Mutating a Minibinder Against a Hyphobacterium Response Regulator

An arginine, long and positively charged, sits in a loop beside the largely hydrophobic C-terminal strand of our target, a response regulator from Hyphobacterium sp. (possibly just one domain of it). The binder is a 71-residue miniprotein. No experiment stands behind what follows: the structures and all effects on binding are a model's predictions.

Target sequence: MSRLVDIERKVTLLHVEDDDGDAFLTQRAFREMSSSIDLVRVTGGQDALQFIKRKGPYGDAPRTGCVLLDLNMANGDGLWLLDRMKELDASQQVPTVVLSGAPDCVAETRGYRFVSCAIVKPDNQAAFERLMAAVRRVTAMTIGIAA

Starting binder: MSTKELLEIIKKLTKEKLKENGIDVSEEELEKAYKEIEEFLKKGKGKIKEKRIILESKGNPIPLNLNIYFN

The arginine is target Arg63, and binder Glu50 and Arg52 lie close to it on the binder's first strand. The binder's second strand pairs with the target backbone from Met141 to Ala147, while its first helix covers target Leu4, Met141, Ile143 and Ile145. Mutations are always in the binder, and each mutant is compared with the parent, the best design so far.

1. L13A shortens a helix leucine that rests on target Leu4, Ile143 and Ile145. Predicted affinity is essentially unchanged, and the starting design remains the parent. Alanine still touches Ile143 and now meets target Val5, while binder Lys17 loses contact with target Thr142. The neighboring helix residues probably cover enough of this hydrophobic surface to make up for the smaller side chain.

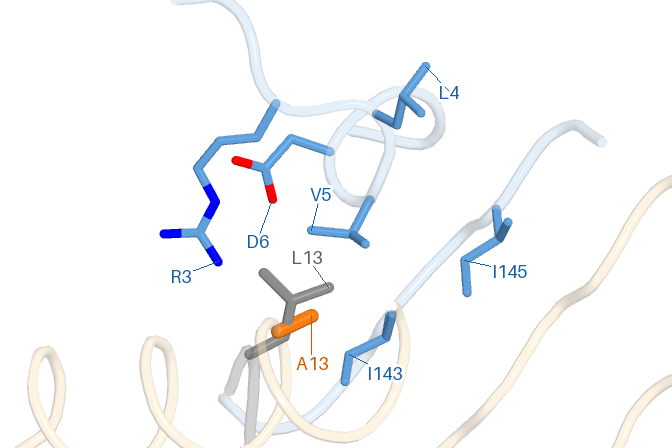
L13A near target Leu4, Val5, Ile143 and Ile145, with the old side chain gray, the new one orange and target residues blue. In every panel, a dashed line is a polar contact in that particular model; the discussion ignores those that don't recur across predictions.

2. N67W replaces a second-strand asparagine whose backbone hydrogen-bonds to that of target Ile143 and Ile145. The mutant ranks level with the parent and is not kept. Tryptophan preserves both backbone links and adds no contact. Strand pairing uses main-chain atoms, so it can survive a very different side chain.

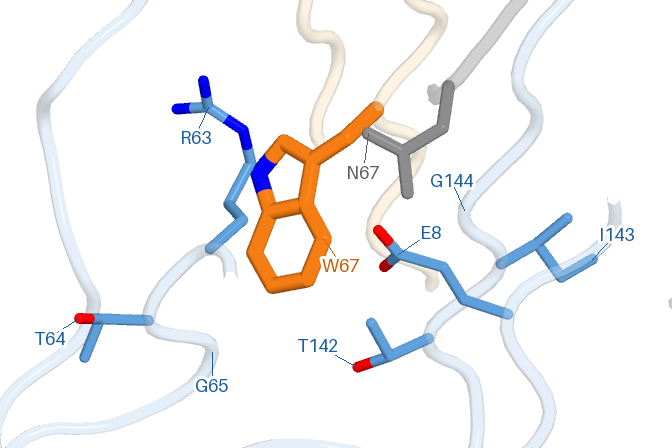
N67W with target Arg63, Thr142, Ile143 and Gly144.

3. L64E/F70W changes a leucine lying against target Met141 and Ile143, and a phenylalanine touching target Ala147. The pair is expected to hurt and is dropped. The model cannot place this binder reliably, so there are no new contacts to read. Burying a carboxylate among hydrophobic side chains is a plausible cost, but the tryptophan may also contribute.

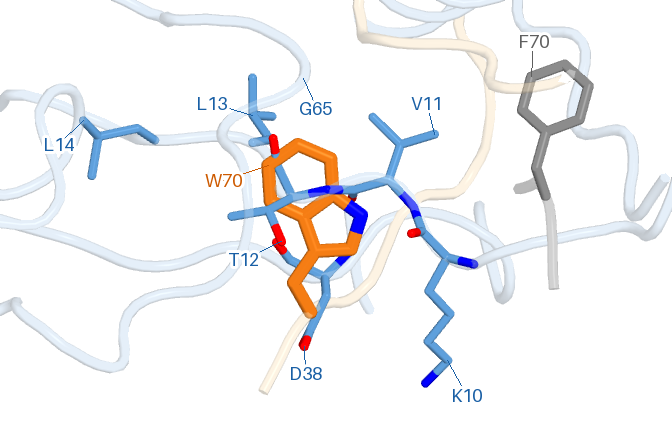
F70W overlaid on the parent's pose, with target Lys10, Val11, Thr12 and Leu13.

4. In E50Q/R52E, the original glutamate touches target Arg63. The original arginine sits near that same positive charge, leans on target Gln93 and hydrogen-bonds to its backbone. The ranking hardly moves, so the parent stays. Gln50 hydrogen-bonds to Arg63 and to the backbone of target Gln92 and Gln93, whereas Glu52 finds no lasting partner. Gains at one position may offset losses at the other.

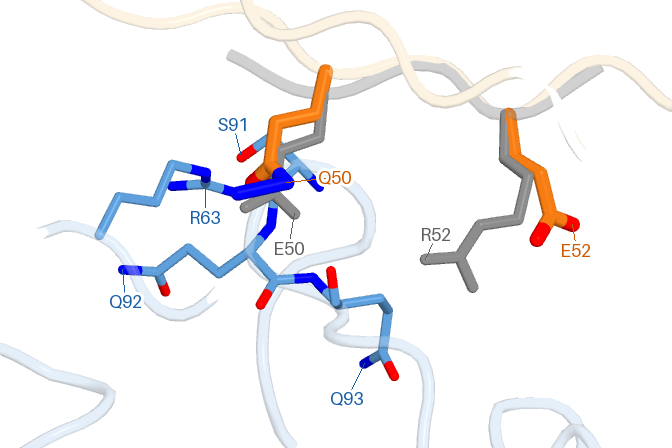
E50Q/R52E near target Arg63, Ser91, Gln92 and Gln93, with the parent overlaid on the mutant's pose.

5. L18T/R52S shrinks a helix leucine on target Met141 and the arginine beside target Arg63 and Gln93. This is expected neither to help nor to hurt, and neither mutation is retained. Thr18 still reaches Met141, but Ser52 only grazes the target. Relief from charge repulsion may balance the lost hydrogen bond.

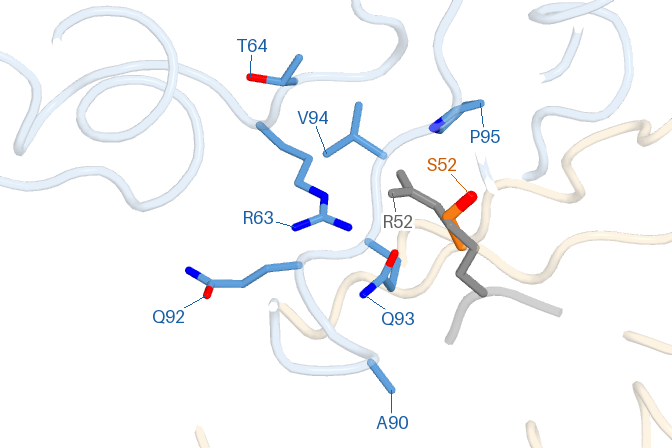
R52S with target Arg63, Ala90, Gln93 and Pro95.

6. M1Y alters the binder's first residue, which touches the target's own Met1. Predicted affinity holds steady, and the parent is unchanged. Tyrosine settles on target Leu4; elsewhere, binder Tyr69 gains target Arg9 and binder Leu6 loses target Ile145. This looks like an even trade around a mobile chain end.

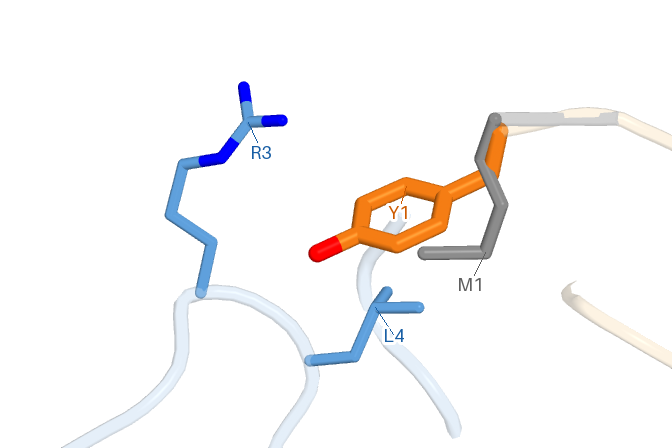
M1Y beside target Arg3 and Leu4, with the parent overlaid on the mutant's pose.

7. K17F replaces a helix lysine that lies across target Met141, Thr142 and Ile143. Predicted affinity decreases, and the lysine stays. No dependable binding geometry emerges for the mutant. Lysine can lay its flexible hydrocarbon stem on a hydrophobic surface while keeping its charge in water, and a rigid ring may not fit the same space.

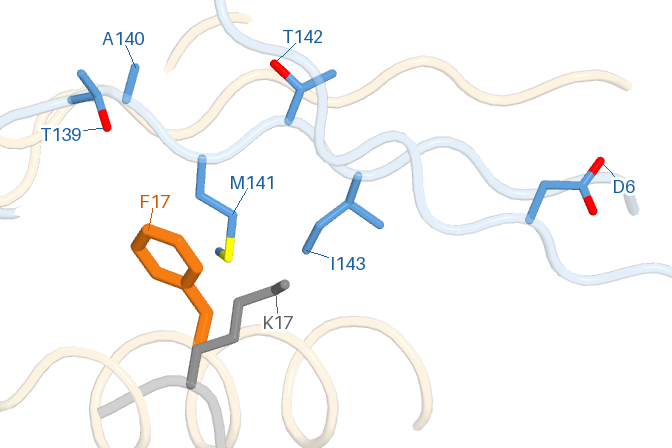
K17F with target Met141, Thr142 and Ile143.

8. N67I/Y69E changes two residues that pair through their backbones with target Ile143, Ile145 and Ala147. The mutant ranks about where the parent does and is set aside. The pairing persists, Ile67 touches target Arg9, and Glu69 forms a salt bridge with that arginine. Exposed salt bridges often earn little, because both charges already interact well with water.

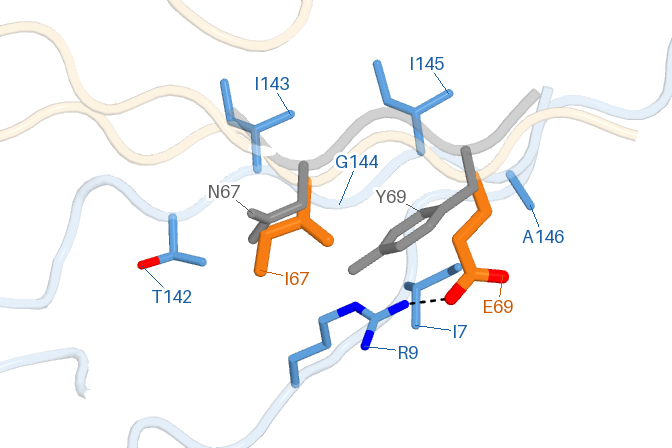
N67I/Y69E with target Arg9, Ile143, Gly144 and Ile145.

9. N65D/F70Y replaces an asparagine that hydrogen-bonds to target Thr142 and pairs with the backbone of Met141 and Ile143, along with the phenylalanine on target Ala147. Predicted affinity increases, and this mutant becomes the parent. Asp65 keeps the pairing, gives up the Thr142 hydrogen bond and now touches target Arg63, while Tyr70 stays on Ala147. Binder Leu66 gains a backbone hydrogen bond to Arg63, and binder Ile68 meets target Ile145. A negative charge near Arg63 is an attractive explanation, though neither mutation is tested alone.

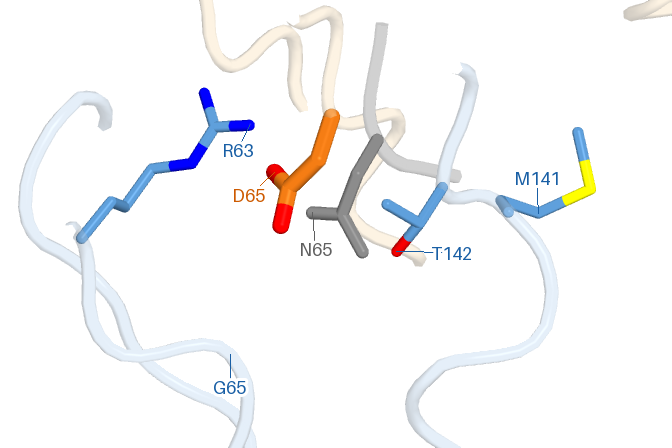
N65D with target Arg63, Met141 and Thr142.

10. L6M/R52M changes a helix leucine on target Ile145 and Ala147, and the arginine that now hydrogen-bonds to the backbone of both target Thr64 and Gln93. The mutant ranks far worse and is discarded. Its placement is too uncertain to interpret. Methionine cannot make arginine's side-chain hydrogen bonds, but position 52 tolerated substitution in the earlier parent, and disturbed packing at position 6 could matter as well.

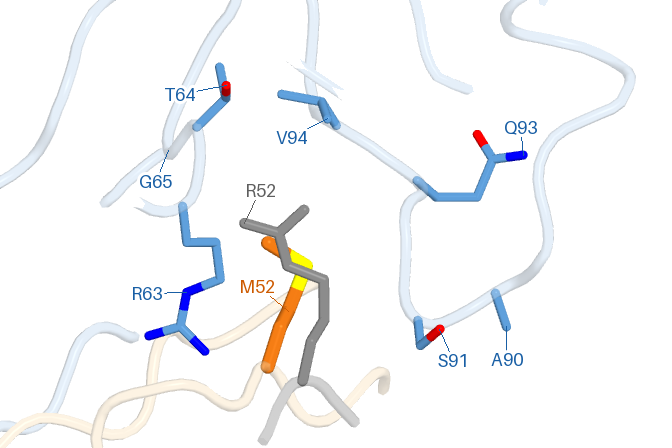
R52M overlaid on the parent's pose, with target Arg63, Thr64, Ser91 and Gln93.

11. M1P replaces a methionine that, in this parent, only brushes target Val5 and Ala146. There is no real change in predicted affinity, and Met1 is kept. Proline touches target Ala147, apparently too peripheral a contact to matter.

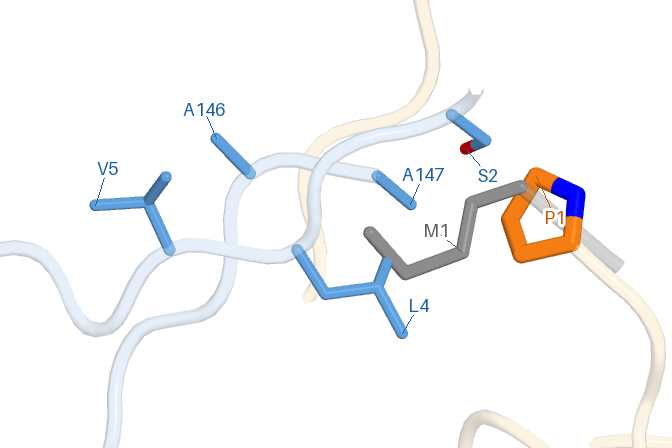
M1P with target Val5, Ala146 and Ala147.

12. E56W/P61A changes two residues that meet target Arg113, the glutamate through a salt bridge and the proline through packing. The mutant ranks worse, so the parent stands. Trp56 lies against Arg113, while Ala61 touches target Phe114 and makes a backbone hydrogen bond to target Ser116. Losing the charge pair or the proline's rigidity may outweigh these contacts, and the two effects cannot be separated.

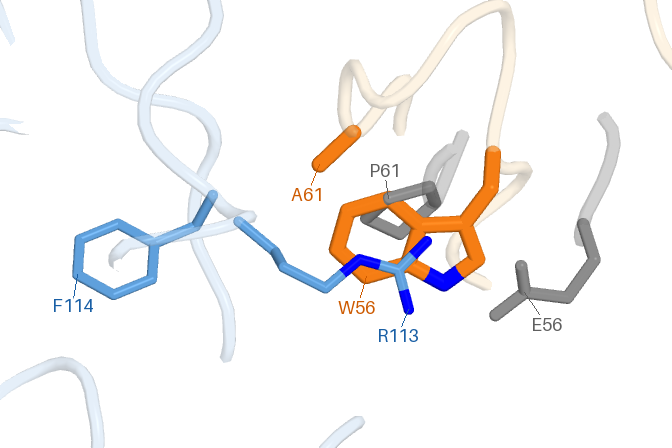
E56W/P61A with target Arg113 and Phe114.

13. K17S/D65E shortens the lysine on target Met141 and Ile143 and lengthens the aspartate that touches target Arg63 and Thr142. Predicted affinity decreases sharply, and both mutations are rejected. The model offers no trustworthy complex. Serine lacks the reach of lysine, and glutamate holds the same charge as aspartate one carbon farther out, so either could spoil the fit.

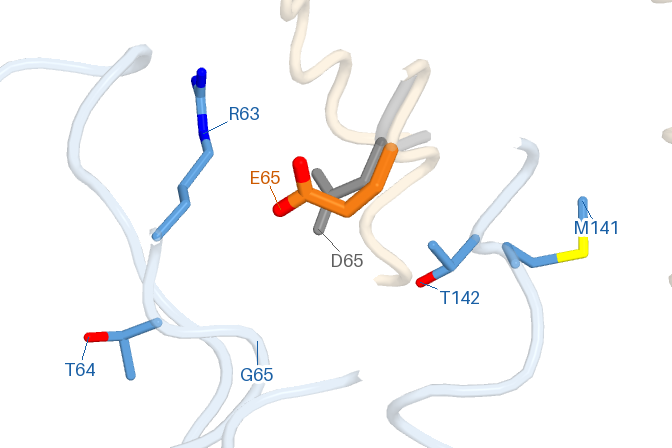
D65E with target Arg63, Met141 and Thr142.

14. N67T replaces the asparagine that pairs with target Ile143 and Ile145 and, in this parent, also hydrogen-bonds to target Arg63. The mutation is expected to help and joins N65D/F70Y in the new parent. Threonine keeps all these links and adds packing on target Arg9, though binder Asp65 slips off target Thr142. Isoleucine also reached Arg9, in a double mutant that brought no gain. Threonine's advantage may be that it combines a strand-favoring branched shape with a hydroxyl, which both isoleucine and tryptophan lack.

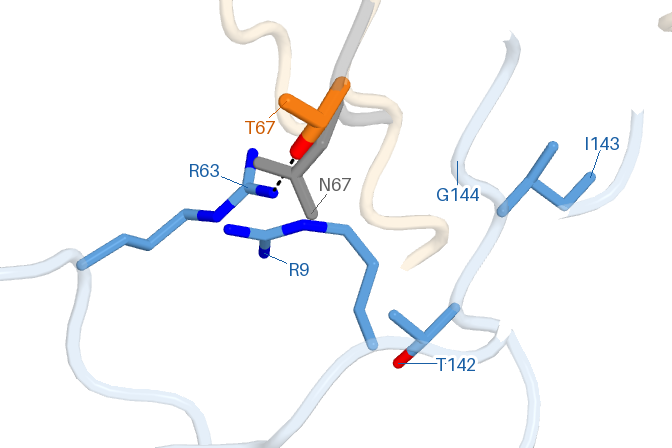
N67T with target Arg9, Arg63, Thr142 and Ile143.

15. I54W enlarges a first-strand isoleucine that scarcely reaches target Ala90 and Gln93. Predicted affinity increases greatly, and the mutant takes over as parent. Tryptophan lies against target Ala90, Gln93, Pro95 and Phe114 and hydrogen-bonds to the Ala90 backbone. The indole probably fills a hollow that isoleucine left open, with its NH supplying the polar anchor. Binder Arg52 also gains contact with Pro95. The salt bridge from binder Glu56 to target Arg113 disappears, so it seems dispensable in this setting.

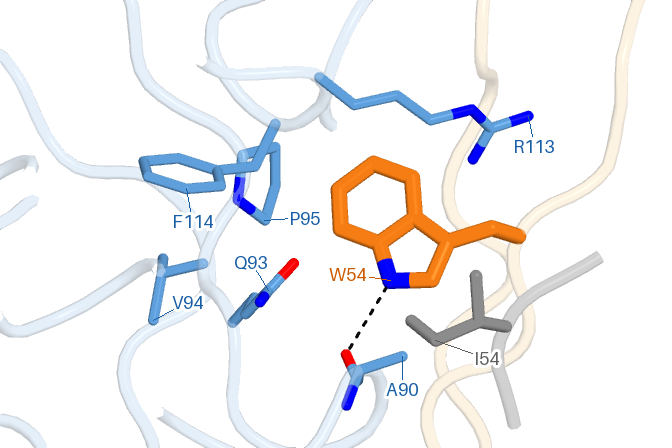
I54W with target Ala90, Gln93, Pro95 and Phe114.

16. M1P returns in the new parent, where the methionine rests on target Ser2 and Arg3. The two designs rank about equally, and the parent is retained. Proline contacts target Leu4 and Ala147, and binder Leu6 moves from target Ile145 to Leu4. Again the chain end appears to swap partners at little cost or profit.

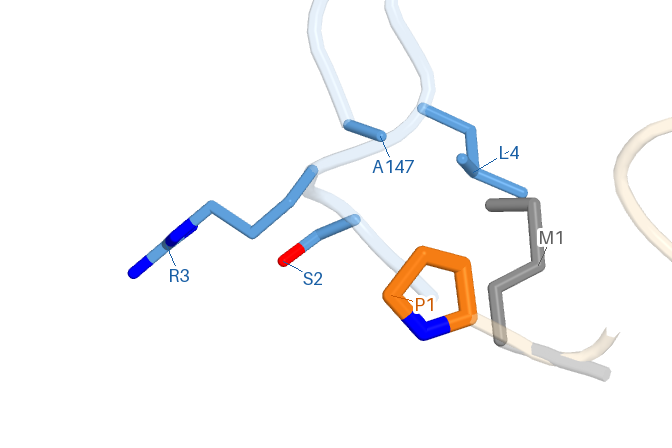
M1P with target Ser2, Arg3, Leu4 and Ala147.

17. R52I removes the arginine that sits near target Arg63, hydrogen-bonds to the Thr64 and Gln93 backbones, and packs against Ser91 and Pro95. This is expected to hurt, and the arginine stays. Isoleucine makes only glancing contacts, and binder Trp54 loses its packing on target Ala90 and Gln93, although binder Glu50 gains a salt bridge to Arg63. Arg52 was replaceable in the starting design, so its value probably depends on context: here it makes more backbone bonds and may help seat Trp54.

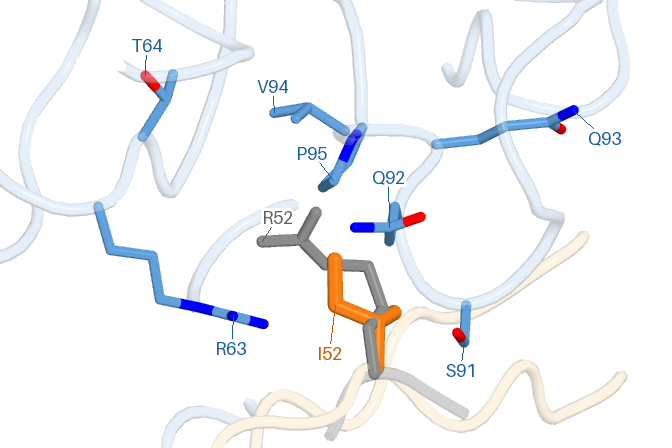
R52I with target Arg63, Thr64, Ser91, Gln93 and Pro95.

The best design overall is mutant 15, carrying I54W/N65D/N67T/F70Y. It ranks far better than the start, and its interface is predicted with confidence.

Final binder: MSTKELLEIIKKLTKEKLKENGIDVSEEELEKAYKEIEEFLKKGKGKIKEKRIWLESKGNPIPLDLTIYYN

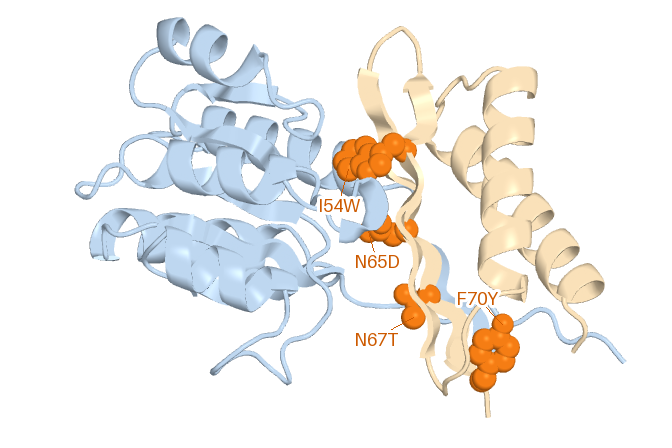
The final complex, with the target pale blue, the binder pale orange and the side chains that differ from the start as orange spheres.

What does this target want? The predictions favor a binder strand that pairs with target Met141, Ile143, Ile145 and Ala147 through positions 65, 67 and 69. Near target Arg63 they favor short polar side chains: threonine at 67, and aspartate at 65, which is supported only together with Tyr70. The clearest preference is for tryptophan at 54, against target Ala90, Gln93, Pro95 and Phe114. Beside it, the predictions favor keeping Arg52 for its hydrogen bonds to the target backbone, despite the nearby like charge.

The hydrophobic face of the target strand is covered by binder Leu6, Ile10, Leu64 and the flexible stem of Lys17, whereas positions 1 and 13 accept the substitutions tried. The predictions argue against phenylalanine at 17 and isoleucine at 52. Less firmly, since each comes from a double mutant, they discourage a charge at 64, a longer acid at 65, serine at 17, methionines at 6 and 52, and replacing Glu56 and Pro61 together.